A glutamine on one of the target's loops offers its backbone for a hydrogen bond, and the starting binder nestles against it. The target is an ester cyclase from an Acidobacteriota bacterium, possibly a single domain of it, and the binder is a 70-residue minibinder. Every structure and binding outcome described here comes from computation rather than measurement.

The target sequence is: MSAQNKAIVRRYFEEGWNQRKPAIMDELIAIDAIDHDPANPGVSPGPKGQKELLAKYTSAFPDTKFTLGDLIGDGDLVAVRWTVRGTHRGELQGIAPTGRQVNLTGIMIARIANGKIAETWSNWDALGMLQQLGVAARAEGA

The starting binder is: SLRRFFQRRYARARRLLRLLERSLAAAEAGDEGGDPDDPFPLLPIKAKRWFIQVLEAFMKQYREAIEANQ

In silico complex, binder last:
Amino acid sequence: MSAQNKAIVRRYFEEGWNQRKPAIMDELIAIDAIDHDPANPGVSPGPKGQKELLAKYTSAFPDTKFTLGDLIGDGDLVAVRWTVRGTHRGELQGIAPTGRQVNLTGIMIARIANGKIAETWSNWDALGMLQQLGVAARAEGA
Amino acid sequence: SLRRFFQRRYARARRLLRLLERSLAAAEAGDEGGDPDDPFPLLPIKAKRWFIQVLEAFMKQYREAIEANQ
């Protein structure tokens, strides 16, 4: 049922990310789930990988806040368009805290199986993040 | 067309990858900041290596999308 599937994805962002509840990843993420995010290559499968991402980004941006826009269910797939905001207060990939704010957009598609997220595909503006942090020059659009 | 859209994304990512590889090589040689065309002179070596992996992953994704829209 697509309503149940959309609720799982909503809880992933609201409880996991916005409320900083890493234990929810054990409830929402299949043990062998695969995260396809080119901006975070090499993410470990399952809840372990999601907890590692949560820790990495919330330590760098302690005020991380996702806002969900369109949330669309079709069969076992859910697509979400999100915006994320945060202030760079901790180290990120060797980048010392800059104190700058980021505002980034992205899309995630999640496949739900047996009431859990089994696979995700995400795209978001990682270069834009570096530019907003002041550690990369602004590139032309297109 | 979708094919041309992904072709432009791939070309941009490849150009950035080449610039970042040069930026990394300069940083490893102790020559940071000498190239005015380097968009990453302040990015630490660890971050340069990480973002190389990111750009490579994007290029793979775009190449697959181009092939799917042939």
């Amino acid at each position: 049922m697509s309503a149940q599937n959309k609720a799982i994805v909503r809880r992933y962002f609201e409880e996991g990310w916005n409320q900083r509840k890493p234990a929810i990843m054990d409830e929402l993420i299949a043990i062998d789930a695969i995260d396809h995010d080119p901006a975070n290559p090499g993410v470990s499968p399952g809840p372990k990988g999601q907890k590692e991402l949560l820790a990495k980004y919330t330590s760098a941006f302690p005020d991380t806040k996702f806002t969900l826009g369109d949330l669309i269910g079709d069969g076992d797939l859910v697509a979400v368009r999100w915006t994320v905001r945060g202030t760079h207060r901790g180290e990120l990939q060797g980048i010392a805290p800059t104190g700058r704010q980021v505002n980034l957009t992205g899309i995630m598609i999640a496949r739900i199986a047996n009431g859990k997220i089994a696979e995700t595909w995400s795209n978001w503006d990682a270069l834009g993040m570096l530019q907003q942090l002041g550690v990369a020059a602004r590139a032309e659009g297109a | 067309s979708l094919r041309r859209f992904f072709q432009r994304r791939y070309a941009r990512a490849r150009r950035l990858l080449r610039l970042l590889e040069r930026s990394l090589a300069a940083a490893e040689a102790g020559d940071e900041g000498g190239d005015p065309d380097d968009p990453f002179p302040l990015l630490p070596i660890k971050a340069k290596r990480w973002f190389i992996q990111v750009l490579e992953a994007f290029m793979k994704q775009y190449r697959e999308a181009i092939e799917a829209n042939q």

That glutamine is the target's Q93. The binder's loop lies against target G94, I95, L130 and V135 to A137, and its second helix runs from Q93 past A126 and L127 to P38 and N123. Each step mutates only the binder and is compared with the baseline, the best design so far.

What happens with P39F, F40M and Q61R? In the binder's loop, P39 forms a backbone hydrogen bond with target A137 and F40 rests on target A136. On the second helix, Q61 hydrogen-bonds to target N123. The combination is predicted to be very harmful. The variant cannot be placed reliably on the target, so its contacts are unknown. Losing proline's rigidity may loosen the loop, but any of the mutations could be responsible.

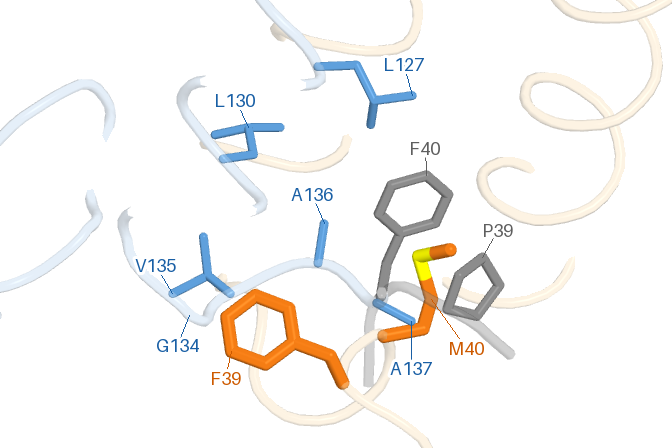
P39F and F40M, overlaid on the baseline pose near target A136 and A137, with old side chains gray, new ones orange and target residues blue. Throughout, dashed lines are the polar contacts of just the one model drawn; the description keeps to bonds found in a majority of the models.

How do D31N, A47G and M59R fare? Binder A47, early in the second helix, touches target I95 and bonds backbone to backbone with Q93. D31 in the loop and M59 on the helix make no lasting contact. This step is predicted to be harmless, with no real gain, and the baseline stays. G47 keeps the hydrogen bond but leaves I95, while N31 and R59 remain uninvolved. Binder W50 gains target M129, L130 and a hydrogen bond to the A39 backbone, and binder V54 loses target P41. These changes may offset one another.

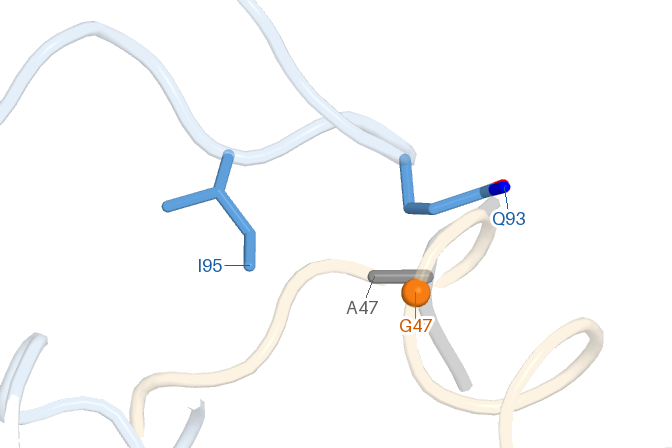
A47G beside target Q93 and I95.

What about L19M, G34D and F58E? Binder F58, on the second helix, lies against target P38, while L19 in the first helix and G34 in the loop have no regular partner. The predicted effect is positive, and all three mutations enter the baseline. E58 still touches P38, so that contact does not require a ring, and M19 and D34 stay out of the interface. W50 and V54 shift as in the previous step, so their rearrangement alone cannot explain the gain. Glutamate may suit a partly exposed position, though no mutation is isolated here.

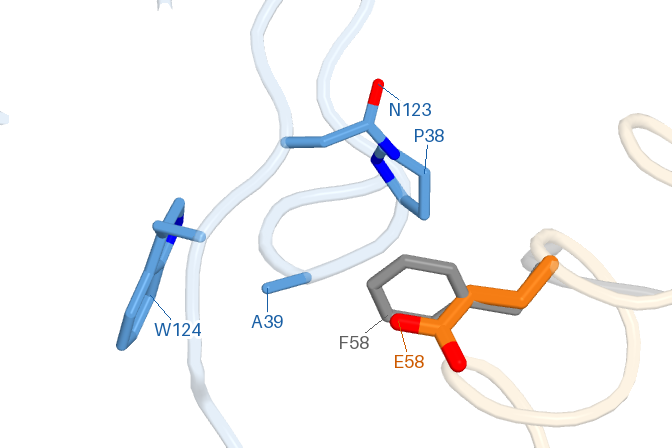
F58E near target P38, A39 and N123.

Next, what do F40P, K46R and A57K do? Binder F40 touches target A136. On the second helix, K46 lies along target Q93 and G94, and A57 meets target P38. The predicted effect is strongly negative, and no trustworthy binding arrangement emerges. Arginine preserves lysine's charge, whereas proline removes an aromatic ring and restricts the loop's backbone. That makes F40P a plausible but unproven cause.

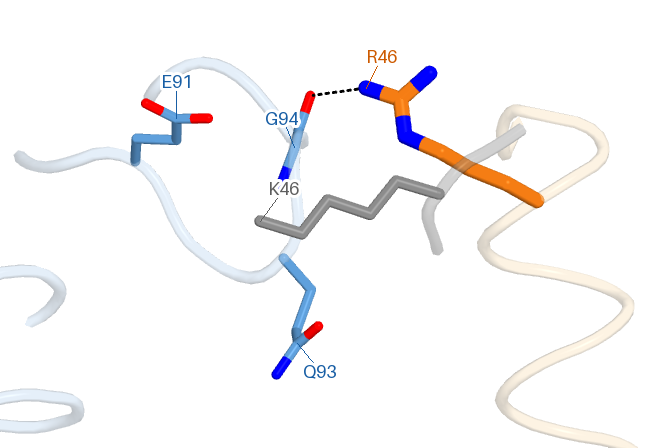
K46R beside target E91, Q93 and G94.

Where do R15V, P39F and E58F lead? Binder R15, in the first helix, has no stable contact. P39 touches target A137 and bonds to its backbone, and E58 meets target P38. Together the mutations are predicted to be harmful. V15 finds no partner, F39 keeps both interactions, and F58 touches target P38 and A39. Binder V54 regains target P41, but W50 loses M129, L130 and its hydrogen bond. This partial reversal of the third step suggests that a well-seated tryptophan is worth more than the contacts gained.

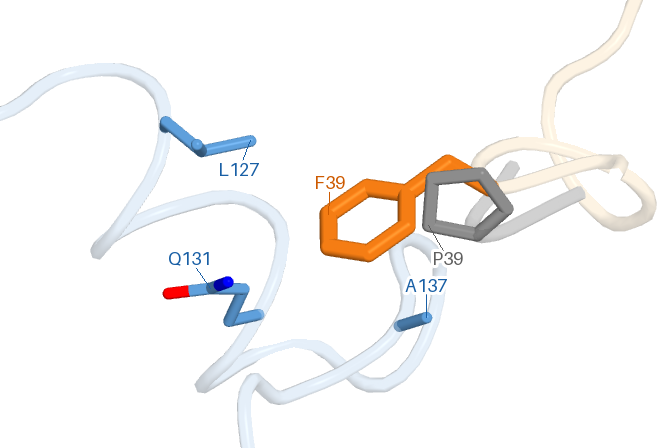
P39F near target L127, Q131 and A137.

How does the binder take P39I, P44M and A47L? Its loop prolines meet the target at A137 (P39) and at G94 and I95 (P44), while A47 sits against target Q93 and I95. The set is predicted to be severely harmful. The position of the binder becomes uncertain. Removing both prolines could relax the loop, and leucine may be too large where the backbones meet.

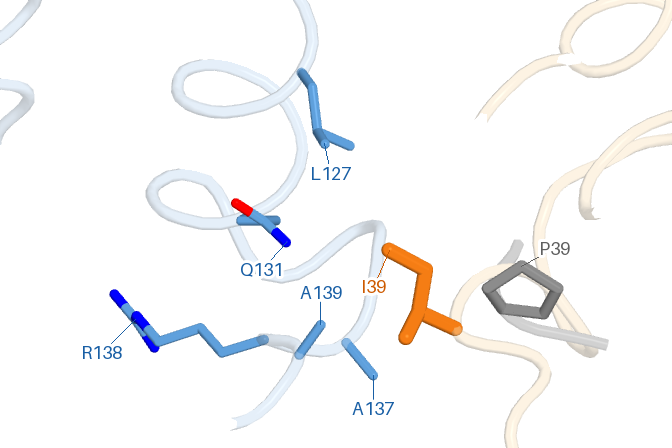
P39I near target A137, R138 and A139.

What follows from L42Y, L43Q and Q61M? In the binder's loop, L42 only grazes target G134 and V135, while L43 nestles among target I95, L130 and V135. Binder Q61 touches target P38 and hydrogen-bonds to N123. A large negative effect is predicted. Y42 has no lasting contact, Q43 retains only V135, and M61 touches N123 without the hydrogen bond. Binder F40 gains target I95 and V135, but P44 loses I95, F51 loses A126 and E58 loses P38. A polar amide in a hydrophobic cluster and a missing hydrogen bond are both likely costs.

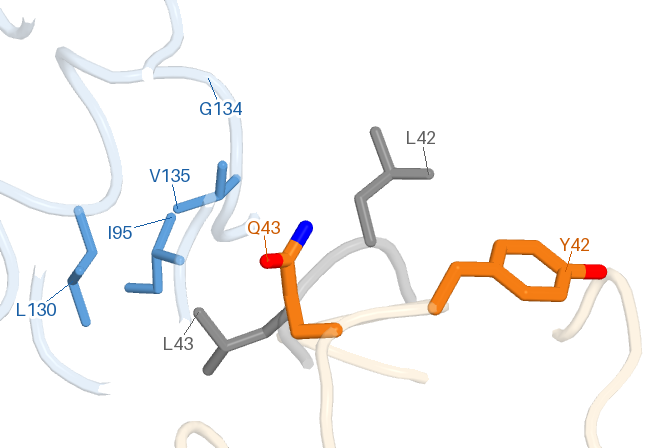
L43Q and L42Y among target I95, L130, G134 and V135.

What does A47G do by itself? Binder A47 still touches target I95 and bonds to the Q93 backbone. This mutation is predicted to be helpful, and it joins the baseline. G47 keeps the bond and gives up I95, while binder L42 settles onto target V135. Removing the methyl group may let the neighboring loop fit more closely. In the second step, different companions or a different baseline may have masked the benefit.

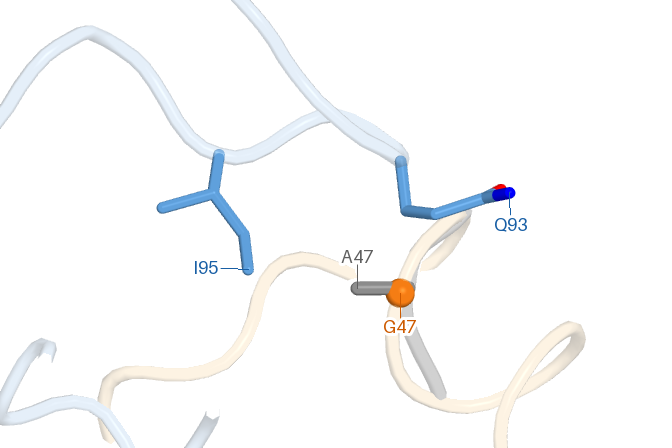
A47G next to target Q93 and I95.

And L43E, K46M and W50F? Binder L43 occupies the target's I95, L130 and V135 cluster, and K46 lies along Q93 and G94. W50 touches target Q93, M129 and L130 and bonds to the A39 backbone. The predicted effect is heavily negative, with no dependable model of the complex. Each mutation has a possible cost: glutamate brings charge into a greasy patch, methionine removes a positive charge, and phenylalanine lacks tryptophan's hydrogen-bonding NH.

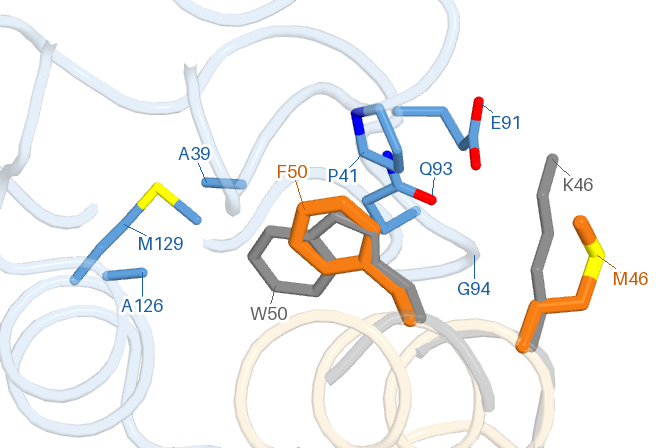
W50F and K46M, overlaid on the baseline pose near target A39, E91, Q93 and M129.

What comes of L20A, L42E and A57L? Binder L20, in the first helix, has no regular target partner, L42 rests on target V135, and A57 touches target P38. These mutations are predicted to be helpful and are carried forward. A20 remains uninvolved and E42 only brushes G134 and V135, but L57 spans target P38 and P41. Binder L16 now reaches target L127, and W50 adds packing against A39 and A126. Broader nonpolar contact may explain the gain, though the credit cannot be divided.

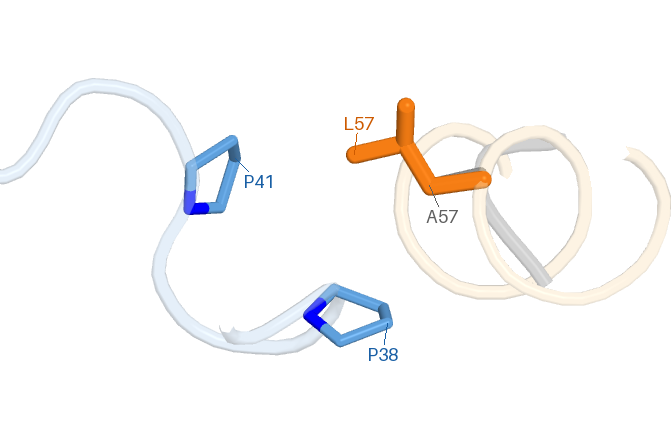
A57L beside target P38 and P41.

How do L43F, E58R and Q61M compare? Binder L43 sits in the target's hydrophobic cluster, E58 meets target P38, and Q61 bonds to target N123. This step is predicted to be highly harmful. No reliable placement is found. Phenylalanine is hydrophobic but may be the wrong shape for the cluster. The charge reversal and the loss of glutamine's amide are equally possible causes.

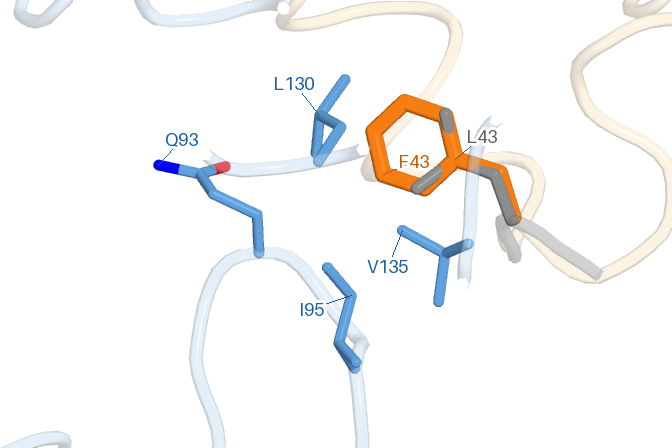
L43F among target I95, L130 and V135.

What is the effect of L43Y, P44K and V54K? Binder L43 and P44 flank target I95, and V54 on the second helix covers target P38 and A39. The predicted effect is sharply negative, leaving the binding geometry unresolved. Tyrosine may crowd the cluster, and both lysines put charge where compact nonpolar side chains met the target.

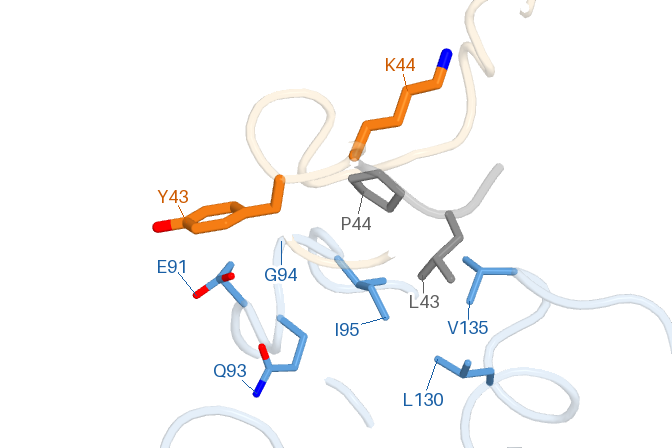
L43Y and P44K, overlaid on the baseline pose near target G94, I95, L130 and V135.

What changes with R12Y, F40L and L57M? Binder R12, in the first helix, touches target A142, F40 rests on A136, and L57 spans P38 and P41. The three together are predicted to be very harmful. Y12 only skims target L127 and A139, L40 only skims L130, V135 and A136, and M57 keeps just P38. Binder L16 loses target L127. The binder's own P41 gains target A136, and E42 and L43 form backbone hydrogen bonds with V135. The loop appears to shift, and its new bonds apparently cannot offset the lost packing.

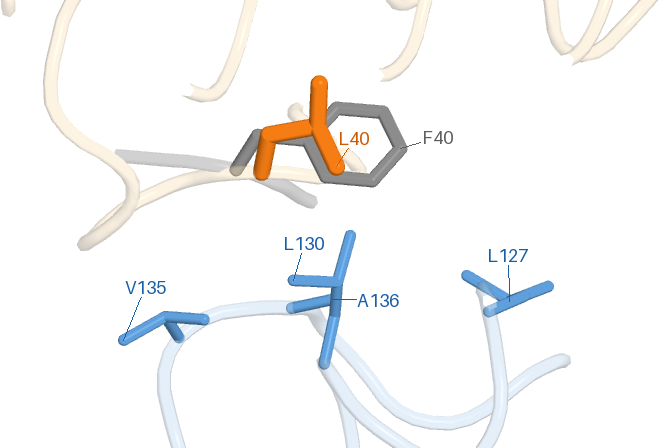
F40L near target L130, V135 and A136.

How does L57K fare alone? Binder L57 lies across target P38 and P41. The mutation is predicted to be harmless, with no clear gain, so leucine stays. K57 touches both prolines, probably through its hydrocarbon stem, leaving the charged tip free to face water. This suggests that A57K was not the main problem in the fourth step.

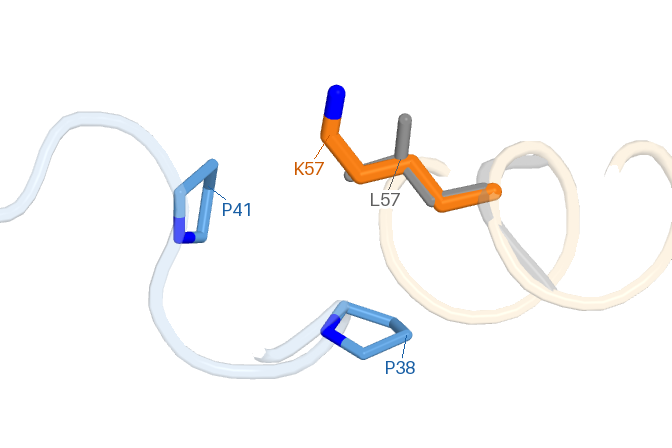
L57K beside target P38 and P41.

What about K46Y alone? In the current baseline, binder K46 lies along target Q93 and G94 and forms a salt bridge with E91. The predicted effect is strongly negative. Y46 still touches Q93 and G94, but the salt bridge is gone, which points to the charge as important. The earlier arginine variant kept that charge, but its other mutations leave open whether arginine could serve.

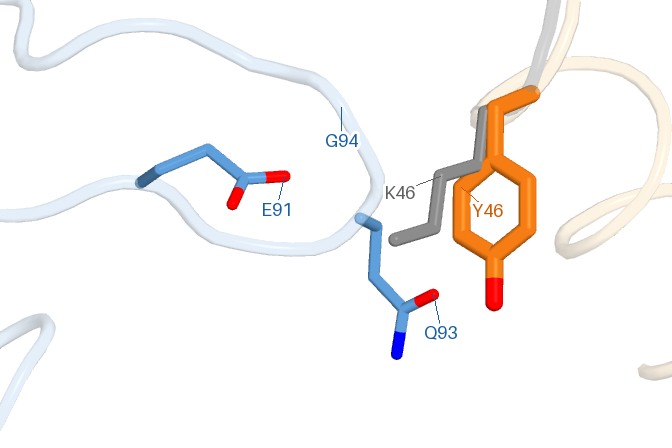
K46Y beside target E91, Q93 and G94.

What do R12Q, P44K and E58G bring? Binder R12 touches target A142, P44 meets G94 and I95, and E58 meets P38. The combination is predicted to be extremely harmful, and no credible complex results. P44K again appears in a variant that cannot be placed, hinting that the proline matters, although a glycine at 58 could also weaken the helix.

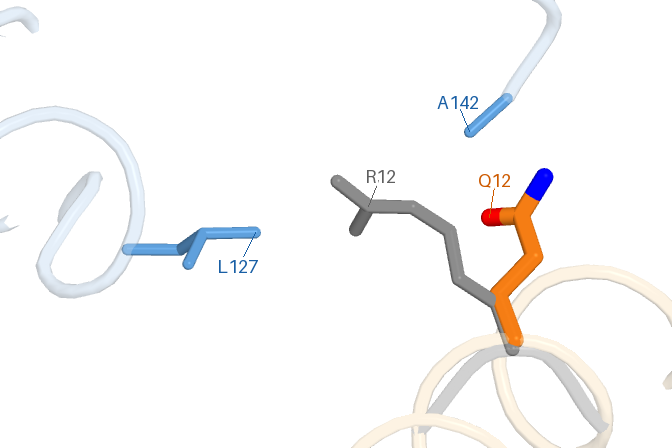
R12Q, overlaid on the baseline pose near target L127 and A142.

The best design is the baseline from the tenth step, carrying L19M, L20A, G34D, L42E, A47G, A57L and F58E. It is predicted to bind far better than the start, with a confidently modelled interface.

Its sequence is: SLRRFFQRRYARARRLLRMAERSLAAAEAGDEGDDPDDPFPELPIKGKRWFIQVLELEMKQYREAIEANQ

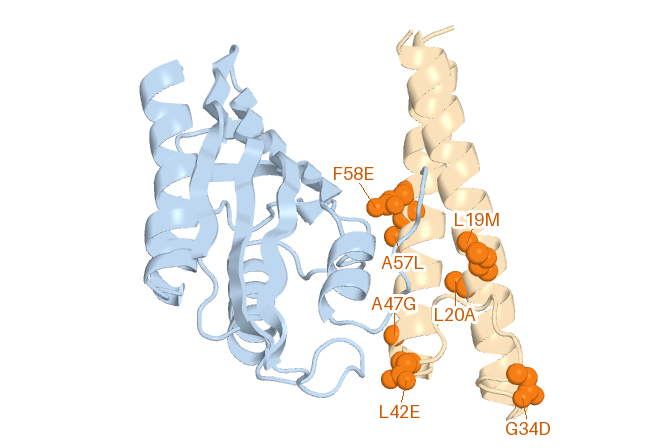
The final complex, with the target pale blue, the binder pale orange and side chains that differ from the start as orange spheres.

The predictions favor a hydrophobic center, with binder L43 among target I95, L130 and V135, and binder F51 and L16 against target L127. Binder W50 supplies both a broad ring against target A126, M129 and L130 and a hydrogen bond to the A39 backbone. The single mutations give the clearest evidence: glycine is preferred at binder position 47, against the target's Q93 backbone, and lysine over tyrosine at 46, opposite E91. At 57, either leucine or lysine can cover target P38 and P41.

More tentatively, since they were changed only in combination, the predictions favor keeping binder P39, F40 and P44 in the loop, R12 by target A142, V54 and E58 by target P38, and Q61 bonded to target N123. They argue against losing the charge at 46 and, less certainly, against polar or aromatic replacements at 43, bulk at 47 and removal of the loop's prolines.